Shaping an antibody Fv against a bacterial nucleotidyltransferase

The starting design is an antibody Fv that rests on a bacterial nucleotidyltransferase through loops from both its chains. The structures are model-generated, and every effect on binding is predicted from them rather than measured.

Target: MATSLDRDKEAVLRALRPYLEGTGTRLFLFGSFARGEGRQASDLDLALLSPVPLKDLMPLLREALEEAPVVRRVDLVDLAEAEPAFRERVLREGVLWAEF

Starting design: VH: EVQLVESGPALVKPTQTLTLTCSFSGFSLSTTPVGVSWIRQPPGKALEWLALIRILPIIDYITYSSSLKTRLTISKDTSKSQVVLTMTNMDPVDTATYYCARRVYYGSSGGVALDLWGRGTLVTVSS VL: QPVLTQPPSASGTPGQRVTISCSGSSSNIALYYVSWYQQVPGTAPKLLIYGNSNRPSGVPDRFSGSKSATSASLAISGLQSEDEADYYCAAVDISSGYGRVFGGGTKLTVL

Co-folded model of the target and the binder:
């Protein structure tokens, strides 16, 4: 049976795919849900690691997620532009949701 | 059959602008999730990546080598199945074989790679 | 001063196993998949390995790739005379404008 997190995952993937398909970008879940500590009120912490710069796309991706049928508030991070220590932690502890 | 072919001048004088064309067949930049990169190789030396163009649904995606970006422009003509590279202010150190190559995405756990290369075109920069 | 560092040369005799290293960093190999290219002198490069360890169709299974942390390795088992070529690793590098950077290349000689 699908959980509300599983439904949110499906909605996220559907919203991002038109922009990211074929780029080689990976999407990770991190934060409380990745640690098994998520609550119904927890934000959905998502990170992208892309082999192409996302700077011009990030505003469009955030807008697409805000319009998507995702129950939770979504935070989206560009890992390639994040602090190295944070990036390493997400890659170690995060859950891979998709490769585009 | 899928192939790429480079064309352009064999000889360029210092300070001139180089224009190279990559003509490809058997795939389309607009209907296939692939891109085109330019790479050069000075005689007896290592490969050096120059530029990438990739068409995304919303915008074309273009990246350049950070050390050469002020001298490079890459563009496409999808109706002719061509990608064009220009490189300004040529110098004898730019003498190299220039390749175009197809950049493909292999899906889950495969990443991206240059799966098909043209045969290359030698450009000599000489006074 | 290539971003990815390879030994400039390697050698082996027919039937031996040879490895070629590729040293990168947290801005490239640690983040992105590694690919390997073979270049026979006078010819264009050919894709040999993608996704760290996958072989495209037509590449013999005696070629294998691996990656650990910031380094990658290409192994050639059962070395043959036609394996004499230059070998290049490649990965995307954030600090190079998200370009695909190549290693300096390794010239493999089959003795």
């Amino acid at each position: 049976m699908a959980t509300s997190l599983d439904r949110d995952k499906e909605a996220v993937l559907r919203a991002l795919r038109p922009y990211l398909e074929g780029t080689g970008t990976r999407l990770f879940l991190f934060g409380s849900f990745a640690r098994g500590e998520g609550r119904q009120a927890s934000d959905l912490d998502l990170a992208l690691l892309s082999p192409v710069p996302l700077k011009d796309l990030m505003p469009l991706l955030r807008e697409a997620l805000e319009e998507a049928p995702v129950v939770r508030r979504v935070d989206l991070v560009d890992l390639a532009e994040a602090e190295p220590a944070f990036r390493e932690r997400v890659l170690r502890e995060g859950v891979l949701w998709a490769e585009f | 059959e899928v192939q790429l072919v480079e064309s352009g001048p064999a000889l360029v004088k210092p300070t001139q602008t180089l224009t190279l064309t990559c003509s490809f067949s058997g795939f389309s930049l607009s209907t296939t999730p692939v891109g085109v990169s330019w790479i050069r190789q000075p005689p007896g030396k290592a490969l050096e990546w120059l530029a990438l163009i990739r068409i995304l649904p919303i915008i074309d995606y273009i990246t350049y080598s950070s050390s050469l970006k002020t001298r490079l422009t890459i563009s496409k003509d999808t109706s002719k199945s061509q990608v064009v590279l220009t490189m300004t202010n040529m110098d004898p150190v730019d003498t190299a074989t220039y390749y175009c190559a197809r950049r493909v995405y292999y899906g889950s756990s495969g990443g991206v790679a240059l799966d098909l290369w043209g045969r290359g075109t030698l450009v000599t920069v000489s006074s | 001063q290539p971003v990815l560092t390879q030994p400039p040369s390697a050698s082996g005799t027919p039937g031996q196993r040879v490895t070629i290293s590729c040293s990168g960093s947290s801005s490239n190999i640690a983040l992105y998949y590694v690919s390997w290219y073979q270049q026979v002198p006078g010819t264009a490069p050919k894709l040999l390995i993608y996704g760290n360890s996958n072989r495209p169709s037509g590449v013999p299974d005696r070629f294998s790739g691996s990656k650990s942390a910031t380094s990658a390795s290409l192994a050639i088992s059962g070395l043959q005379s036609e394996d004499e070529a230059d070998y290049y690793c490649a990965a995307v590098d954030i600090s190079s404008g998200y370009g695909r950077v190549f290693g300096g290349g390794t010239k493999l000689t089959v003795l």

H: and L: mark the binder's heavy and light chains, and unprefixed residues belong to the target. Numbering runs sequentially along each chain.

The heavy chain covers the target around Tyr19 and the Gly22–Gly24 turn, and reaches its C-terminal Glu99 and Phe100. The light chain lies along Leu49–Pro53 and extends to Ala80 and Arg87. Each step mutates the current lead, initially this design, and is compared with it.

The first step is H:p.Leu56Ile, at a CDR-H2 leucine that packs against Thr23. The predicted binding call is no change, so the lead stays. Isoleucine only grazes Tyr19 and Thr23, and either aliphatic shape appears acceptable here.

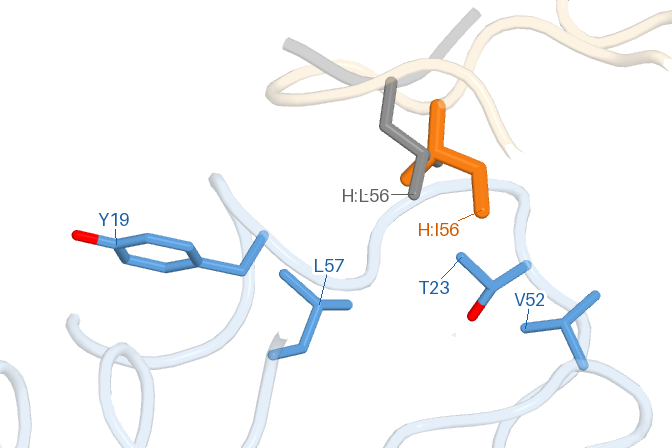
H:p.Leu56Ile near Tyr19 and Thr23, with the old side chain gray, the new one orange and target residues blue. Throughout, dashed lines are the polar contacts of just the one model drawn; the description keeps to bonds found in a majority of the models.

Next comes H:p.Tyr61Pro/L:p.Leu31Asp/L:p.Tyr32Val. H:Tyr61 lies against Val52 and Pro53, and L:Tyr32 against Leu49–Pro51, each hydrogen-bonding to the target backbone. L:Leu31 touches Arg87 and bonds through its own backbone to Arg26. The combination seems to diminish predicted affinity greatly and is discarded. No reliable binding mode emerges. Losing two aromatic rings is a plausible cause, but the blame cannot be apportioned.

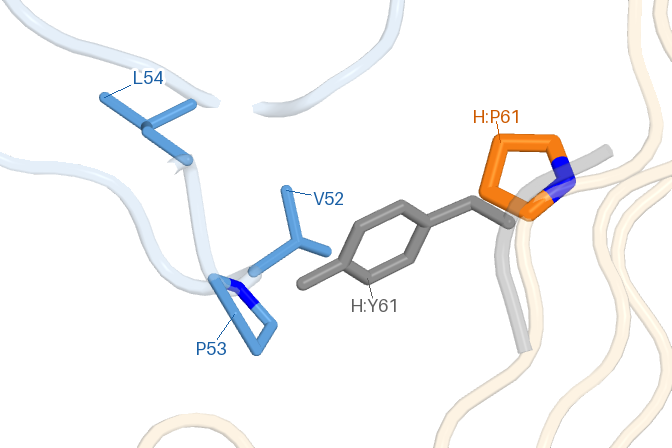
H:p.Tyr61Pro, overlaid on the lead's pose, beside Val52, Pro53 and Leu54.

L:p.Tyr32Arg replaces only the CDR-L1 tyrosine covering Leu49–Pro51. It renders the binder far less potent in the prediction and is rejected. The pose becomes uncertain, probably because a flexible, charged chain is a poor substitute for a flat ring on this largely nonpolar stretch.

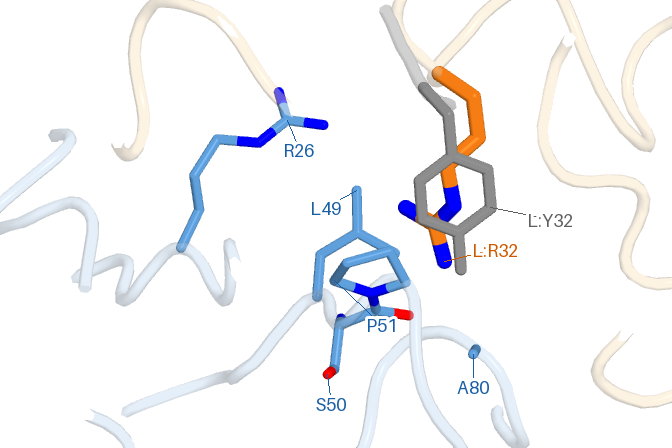
L:p.Tyr32Arg, overlaid on the lead's pose, near Leu49, Ser50 and Pro51.

L:p.Leu31Trp enlarges the neighboring residue, which contacts Arg26 and Arg87. It is predicted to be unfavorable for binding and is dropped. The model finds no dependable placement, so crowding by the indole ring is only a conjecture.

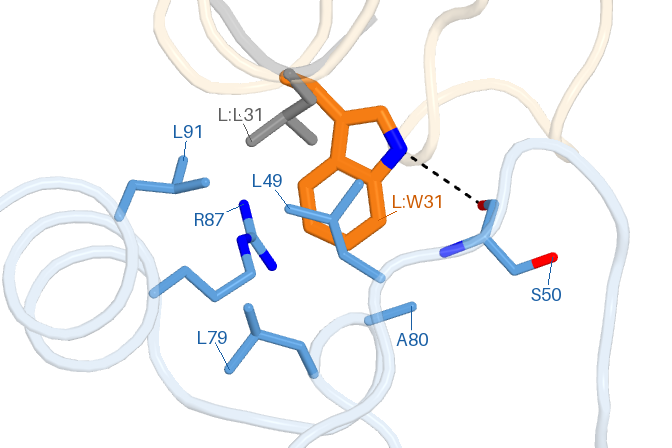
L:p.Leu31Trp near Leu49, Arg87 and Leu91.

L:p.Tyr98Val shortens a CDR-L3 residue that spans Pro51–Pro53 and Ala80 and hydrogen-bonds to Glu81. Here, predicted binding gets much worse, and tyrosine stays. The complex has no convincing arrangement. Valine lacks both the reach and the hydroxyl, which may matter in this background.

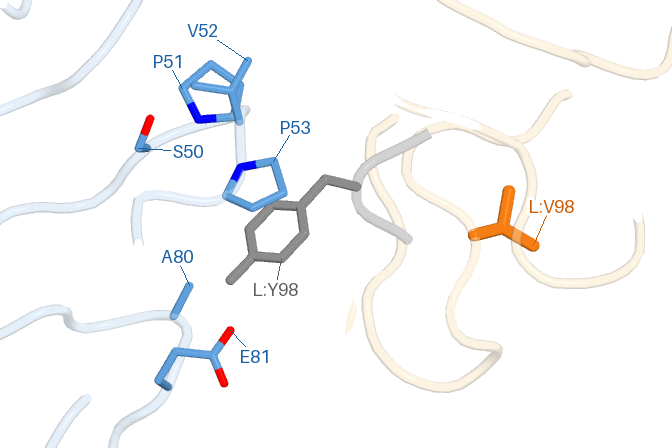
L:p.Tyr98Val, overlaid on the lead's pose, near Pro51–Pro53, Ala80 and Glu81.

L:p.Val92Ala trims another CDR-L3 side chain, one that rests on Pro51. Given this mutation, computed binding drops steeply, and the lead is unchanged. The pose is again unresolved. Valine's branches may fill space against the proline or brace the surrounding loops.

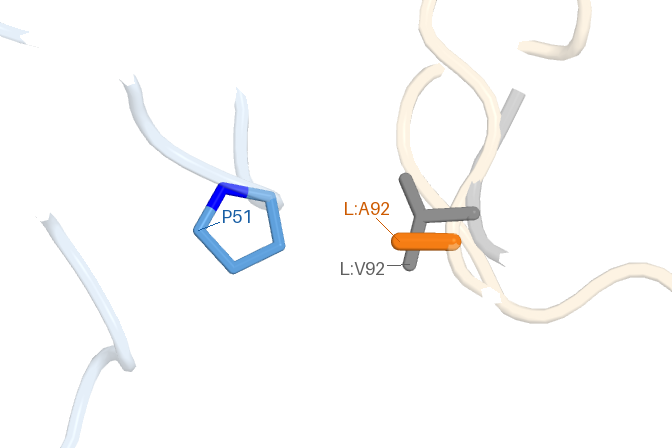
L:p.Val92Ala beside Pro51.

H:p.Ser109Glu/L:p.Tyr33Leu/L:p.Gly97Thr alters two hydrogen-bond partners of Glu99, the backbone-bonded H:Ser109 and L:Tyr33, plus a glycine with no lasting target contact. The predicted call is a large loss, so none is kept. No trustworthy pose remains. An acid near Glu99, a missing hydroxyl or a stiffer loop could each contribute.

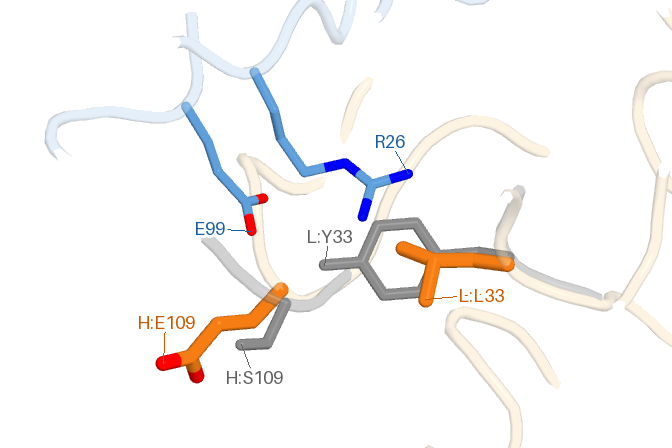
L:p.Tyr33Leu and H:p.Ser109Glu, overlaid on the lead's pose, near Arg26 and Glu99.

L:p.Leu31Arg returns to the leucine that meets Arg26 and Arg87. It seems to diminish modelled affinity sharply and is set aside, again without a settled pose. Repulsion from those arginines is possible, but neutral tryptophan also fares poorly, so a need for a compact hydrophobic residue better fits both results.

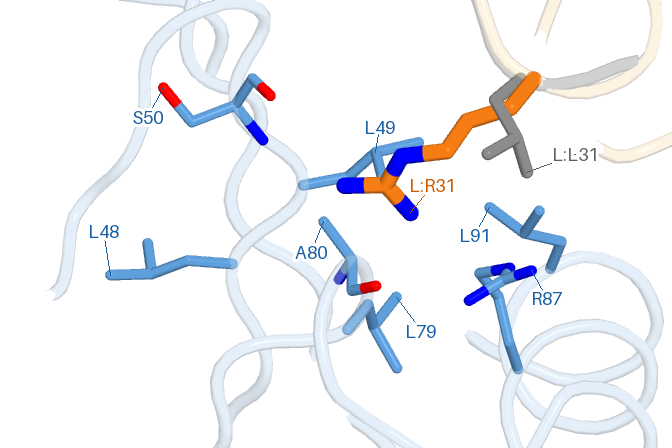
L:p.Leu31Arg, overlaid on the lead's pose, near Leu49, Arg87 and Leu91.

L:p.Ser26Val changes a CDR-L1 serine that just brushes Arg87. It leaves the binder neither more nor less potent in the prediction, and serine is retained. Valine skims Arg87 and Glu88, apparently too peripheral to bury useful surface.

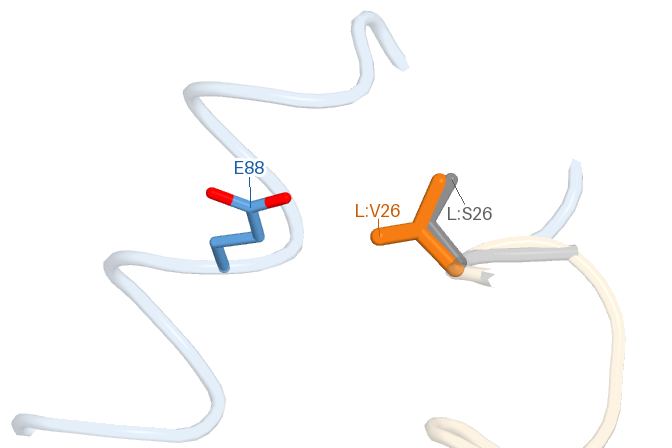
L:p.Ser26Val near Glu88.

H:p.Gly110Arg adds a charged side chain at a CDR-H3 position with no persistent target contact. It is computed to be neutral for binding and is not adopted. The arginine finds no partner either. New packing elsewhere, of H:Ile59 against Leu57 and L:Tyr33 against Glu99, brings no evident benefit.

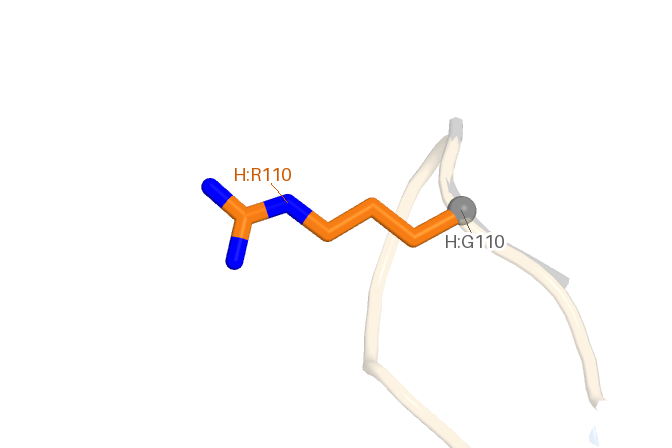
H:p.Gly110Arg, with no target residue near enough to draw.

H:p.Val112Phe enlarges another CDR-H3 residue that makes no regular contact. With this mutation, predicted binding gets better, and the variant becomes the current lead. The ring reaches Thr23 and Gly24, while L:Tyr33 gains packing against Glu99. Glycine leaves the target backbone exposed, and phenylalanine probably covers surface that valine cannot reach.

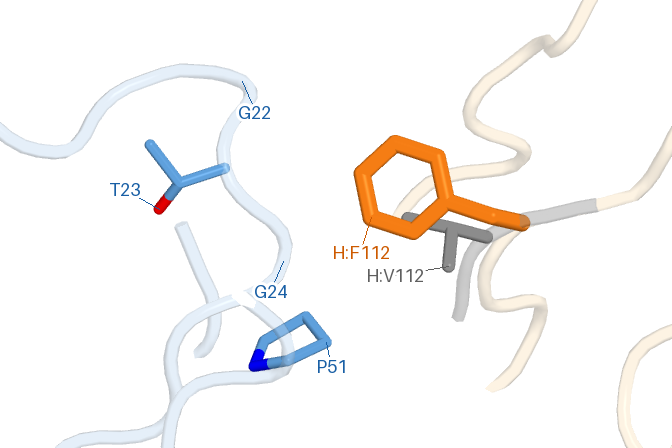
H:p.Val112Phe near Gly22, Thr23, Gly24 and Pro51.

H:p.Arg54Tyr replaces a CDR-H2 arginine that initially bonds to the Gly22 backbone but, in the current lead, only grazes Gly22, Thr23 and Val52. Predicted binding rises, and the mutation is carried forward. Tyrosine hydrogen-bonds to the Gly22 backbone, and H:Leu56 now packs against that glycine. The rigid ring likely positions a hydrogen-bonding group more steadily than arginine does.

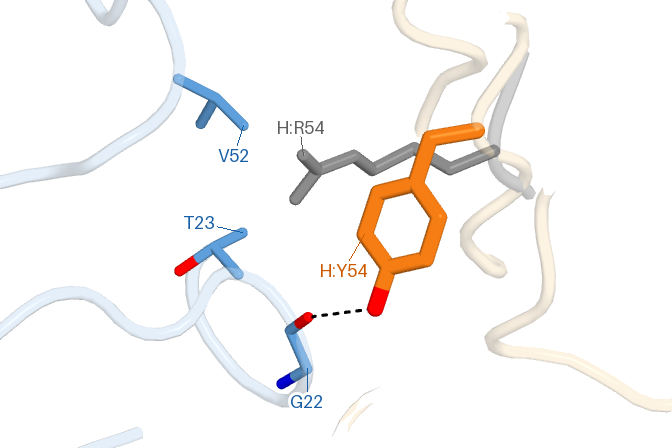
H:p.Arg54Tyr near Gly22, Thr23 and Val52.

L:p.Tyr98Val is now tried on this lead, where the tyrosine still contacts Pro51–Pro53, Ala80 and Glu81. The predicted call is a loss, and the lead stands. Valine holds Pro51 and Val52 but gives up the rest. The heavy chain gains contacts with Tyr19 and Thr23, while others with Gly24, Arg87 and Glu99 disappear, suggesting a shift that fails to repay the missing ring.

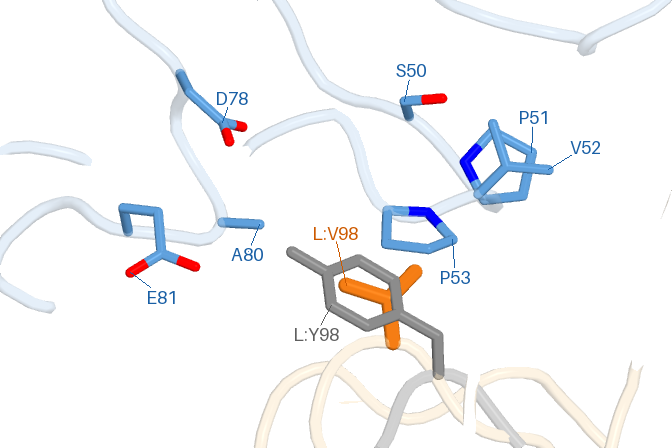
L:p.Tyr98Val near Pro51–Pro53, Ala80 and Glu81.

H:p.Leu56Ile/H:p.Arg103Asp/L:p.Tyr98Val changes the leucine on Gly22, a CDR-H3 arginine without stable target contact, and the same tyrosine. The combination seems to enhance predicted affinity and becomes the current lead. H:Ile56 and H:Ile58 pack against Tyr19, H:Ile59 against Leu57, H:Tyr54 against Thr23, and L:Val98 against Pro51–Pro53. CDR-H3 loses some contacts with Gly24, Glu99 and Phe100, and H:Asp103 stays off the target.

The fit appears to move toward the hydrophobic surface around Tyr19 and Leu57, but no single mutation can take the credit. The valine alone is unfavorable, the isoleucine is neutral in the starting design, and the aspartate is never tested separately.

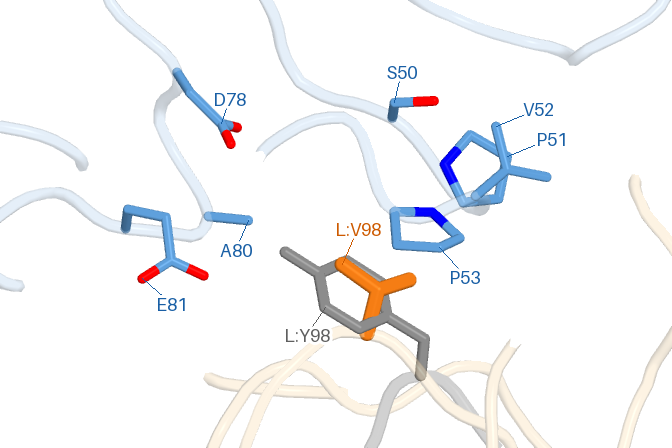
L:p.Tyr98Val, one mutation of the combination, near Pro51–Pro53, Ala80 and Glu81.

L:p.Ile94Arg changes a CDR-L3 residue lying against Ala80 and Arg87. It renders the binder less potent in the model and is rejected. Arginine keeps both contacts and adds a hydrogen bond to the Ala80 backbone, but brings its positive charge close to Arg87. That repulsion, along with H:Tyr61 slipping off Pro53, probably outweighs the new bond.

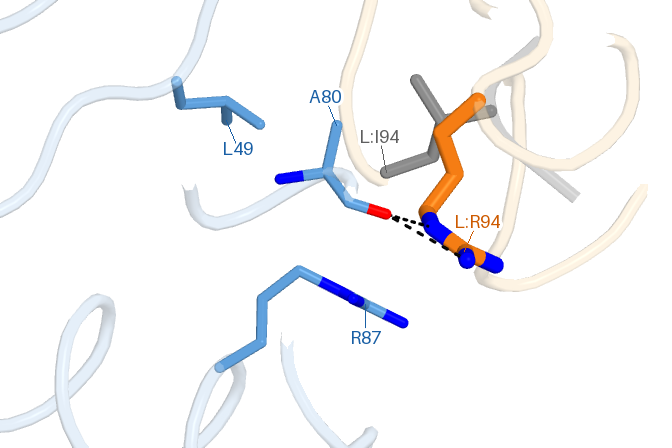
L:p.Ile94Arg near Leu49, Ala80 and Arg87.

H:p.Tyr54Gln replaces the tyrosine that bonds to Gly22 and packs against Thr23. It is predicted to be unfavorable, so tyrosine remains. Glutamine merely brushes Val52, and H:Tyr61 loses its packing against Pro53. A polar group apparently is not enough without the ring to place it.

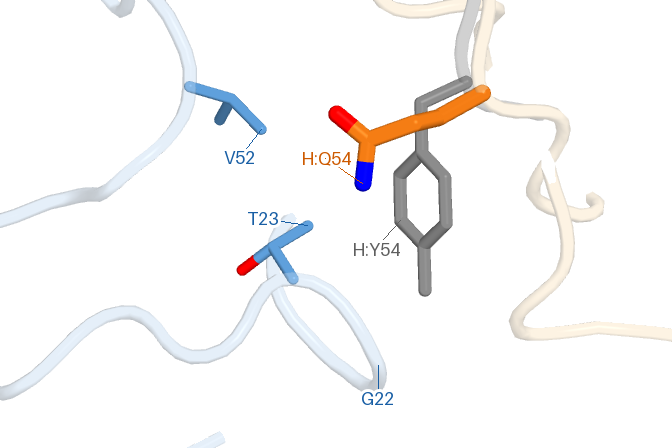
H:p.Tyr54Gln near Gly22, Thr23 and Val52.

H:p.Tyr54Ala reduces the same partner of Gly22 and Thr23 to a methyl group. Here, computed binding gets worse, and the lead is kept. Alanine makes no sustained contact, and H:Ile56, H:Ile58 and H:Ile59 lose their packing against Tyr19, Pro18 and Leu57, respectively. The tyrosine may therefore help seat the whole CDR-H2 loop.

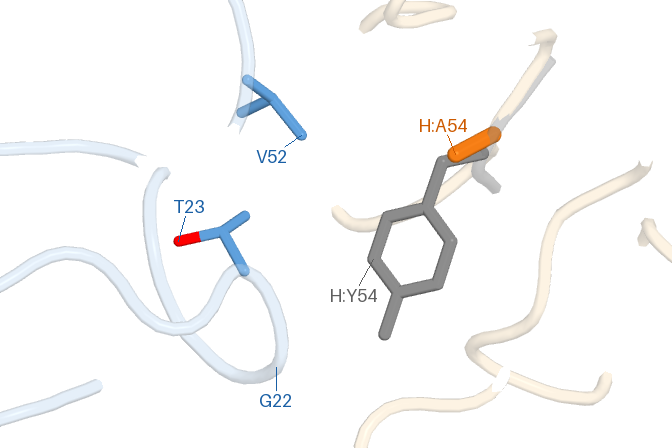
H:p.Tyr54Ala near Gly22, Thr23 and Val52.

The best design overall is thus H:p.Arg54Tyr/H:p.Leu56Ile/H:p.Arg103Asp/H:p.Val112Phe/L:p.Tyr98Val. It is predicted to bind far better than the start, with a confidently modelled interface.

Final design: VH: EVQLVESGPALVKPTQTLTLTCSFSGFSLSTTPVGVSWIRQPPGKALEWLALIYIIPIIDYITYSSSLKTRLTISKDTSKSQVVLTMTNMDPVDTATYYCARDVYYGSSGGFALDLWGRGTLVTVSS VL: QPVLTQPPSASGTPGQRVTISCSGSSSNIALYYVSWYQQVPGTAPKLLIYGNSNRPSGVPDRFSGSKSATSASLAISGLQSEDEADYYCAAVDISSGVGRVFGGGTKLTVL

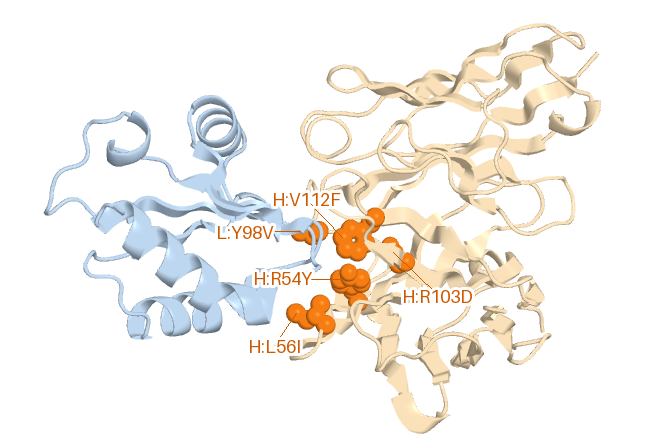
The final complex, with the target pale blue, the binder pale orange and side chains that differ from the start as orange spheres.

For this target, the predictions favor aromatic and aliphatic cover over two adjoining surfaces, with hydrogen bonds to exposed backbone. At Gly22 and Thr23, they favor H:Tyr54 and H:Phe112. Nearby, H:Ile56, H:Ile58 and H:Ile59 cover Pro18, Tyr19 and Leu57, while H:Tyr61 bridges to Val52–Leu54. Along Leu49–Pro53, they favor the ring of L:Tyr32 and the medium-sized hydrophobic residues L:Leu31 and L:Val92, with uncharged L:Ile94 beside Ala80 and Arg87. L:Val98 is favored only together with its accompanying heavy-chain mutations.

The predictions disfavor arginine at L:31, L:32 or L:94, tryptophan at L:31, and shrinking L:Val92 or H:Tyr54. The substitutions tried at L:26 and H:110, where side chains scarcely reach the target, offer no predicted gain.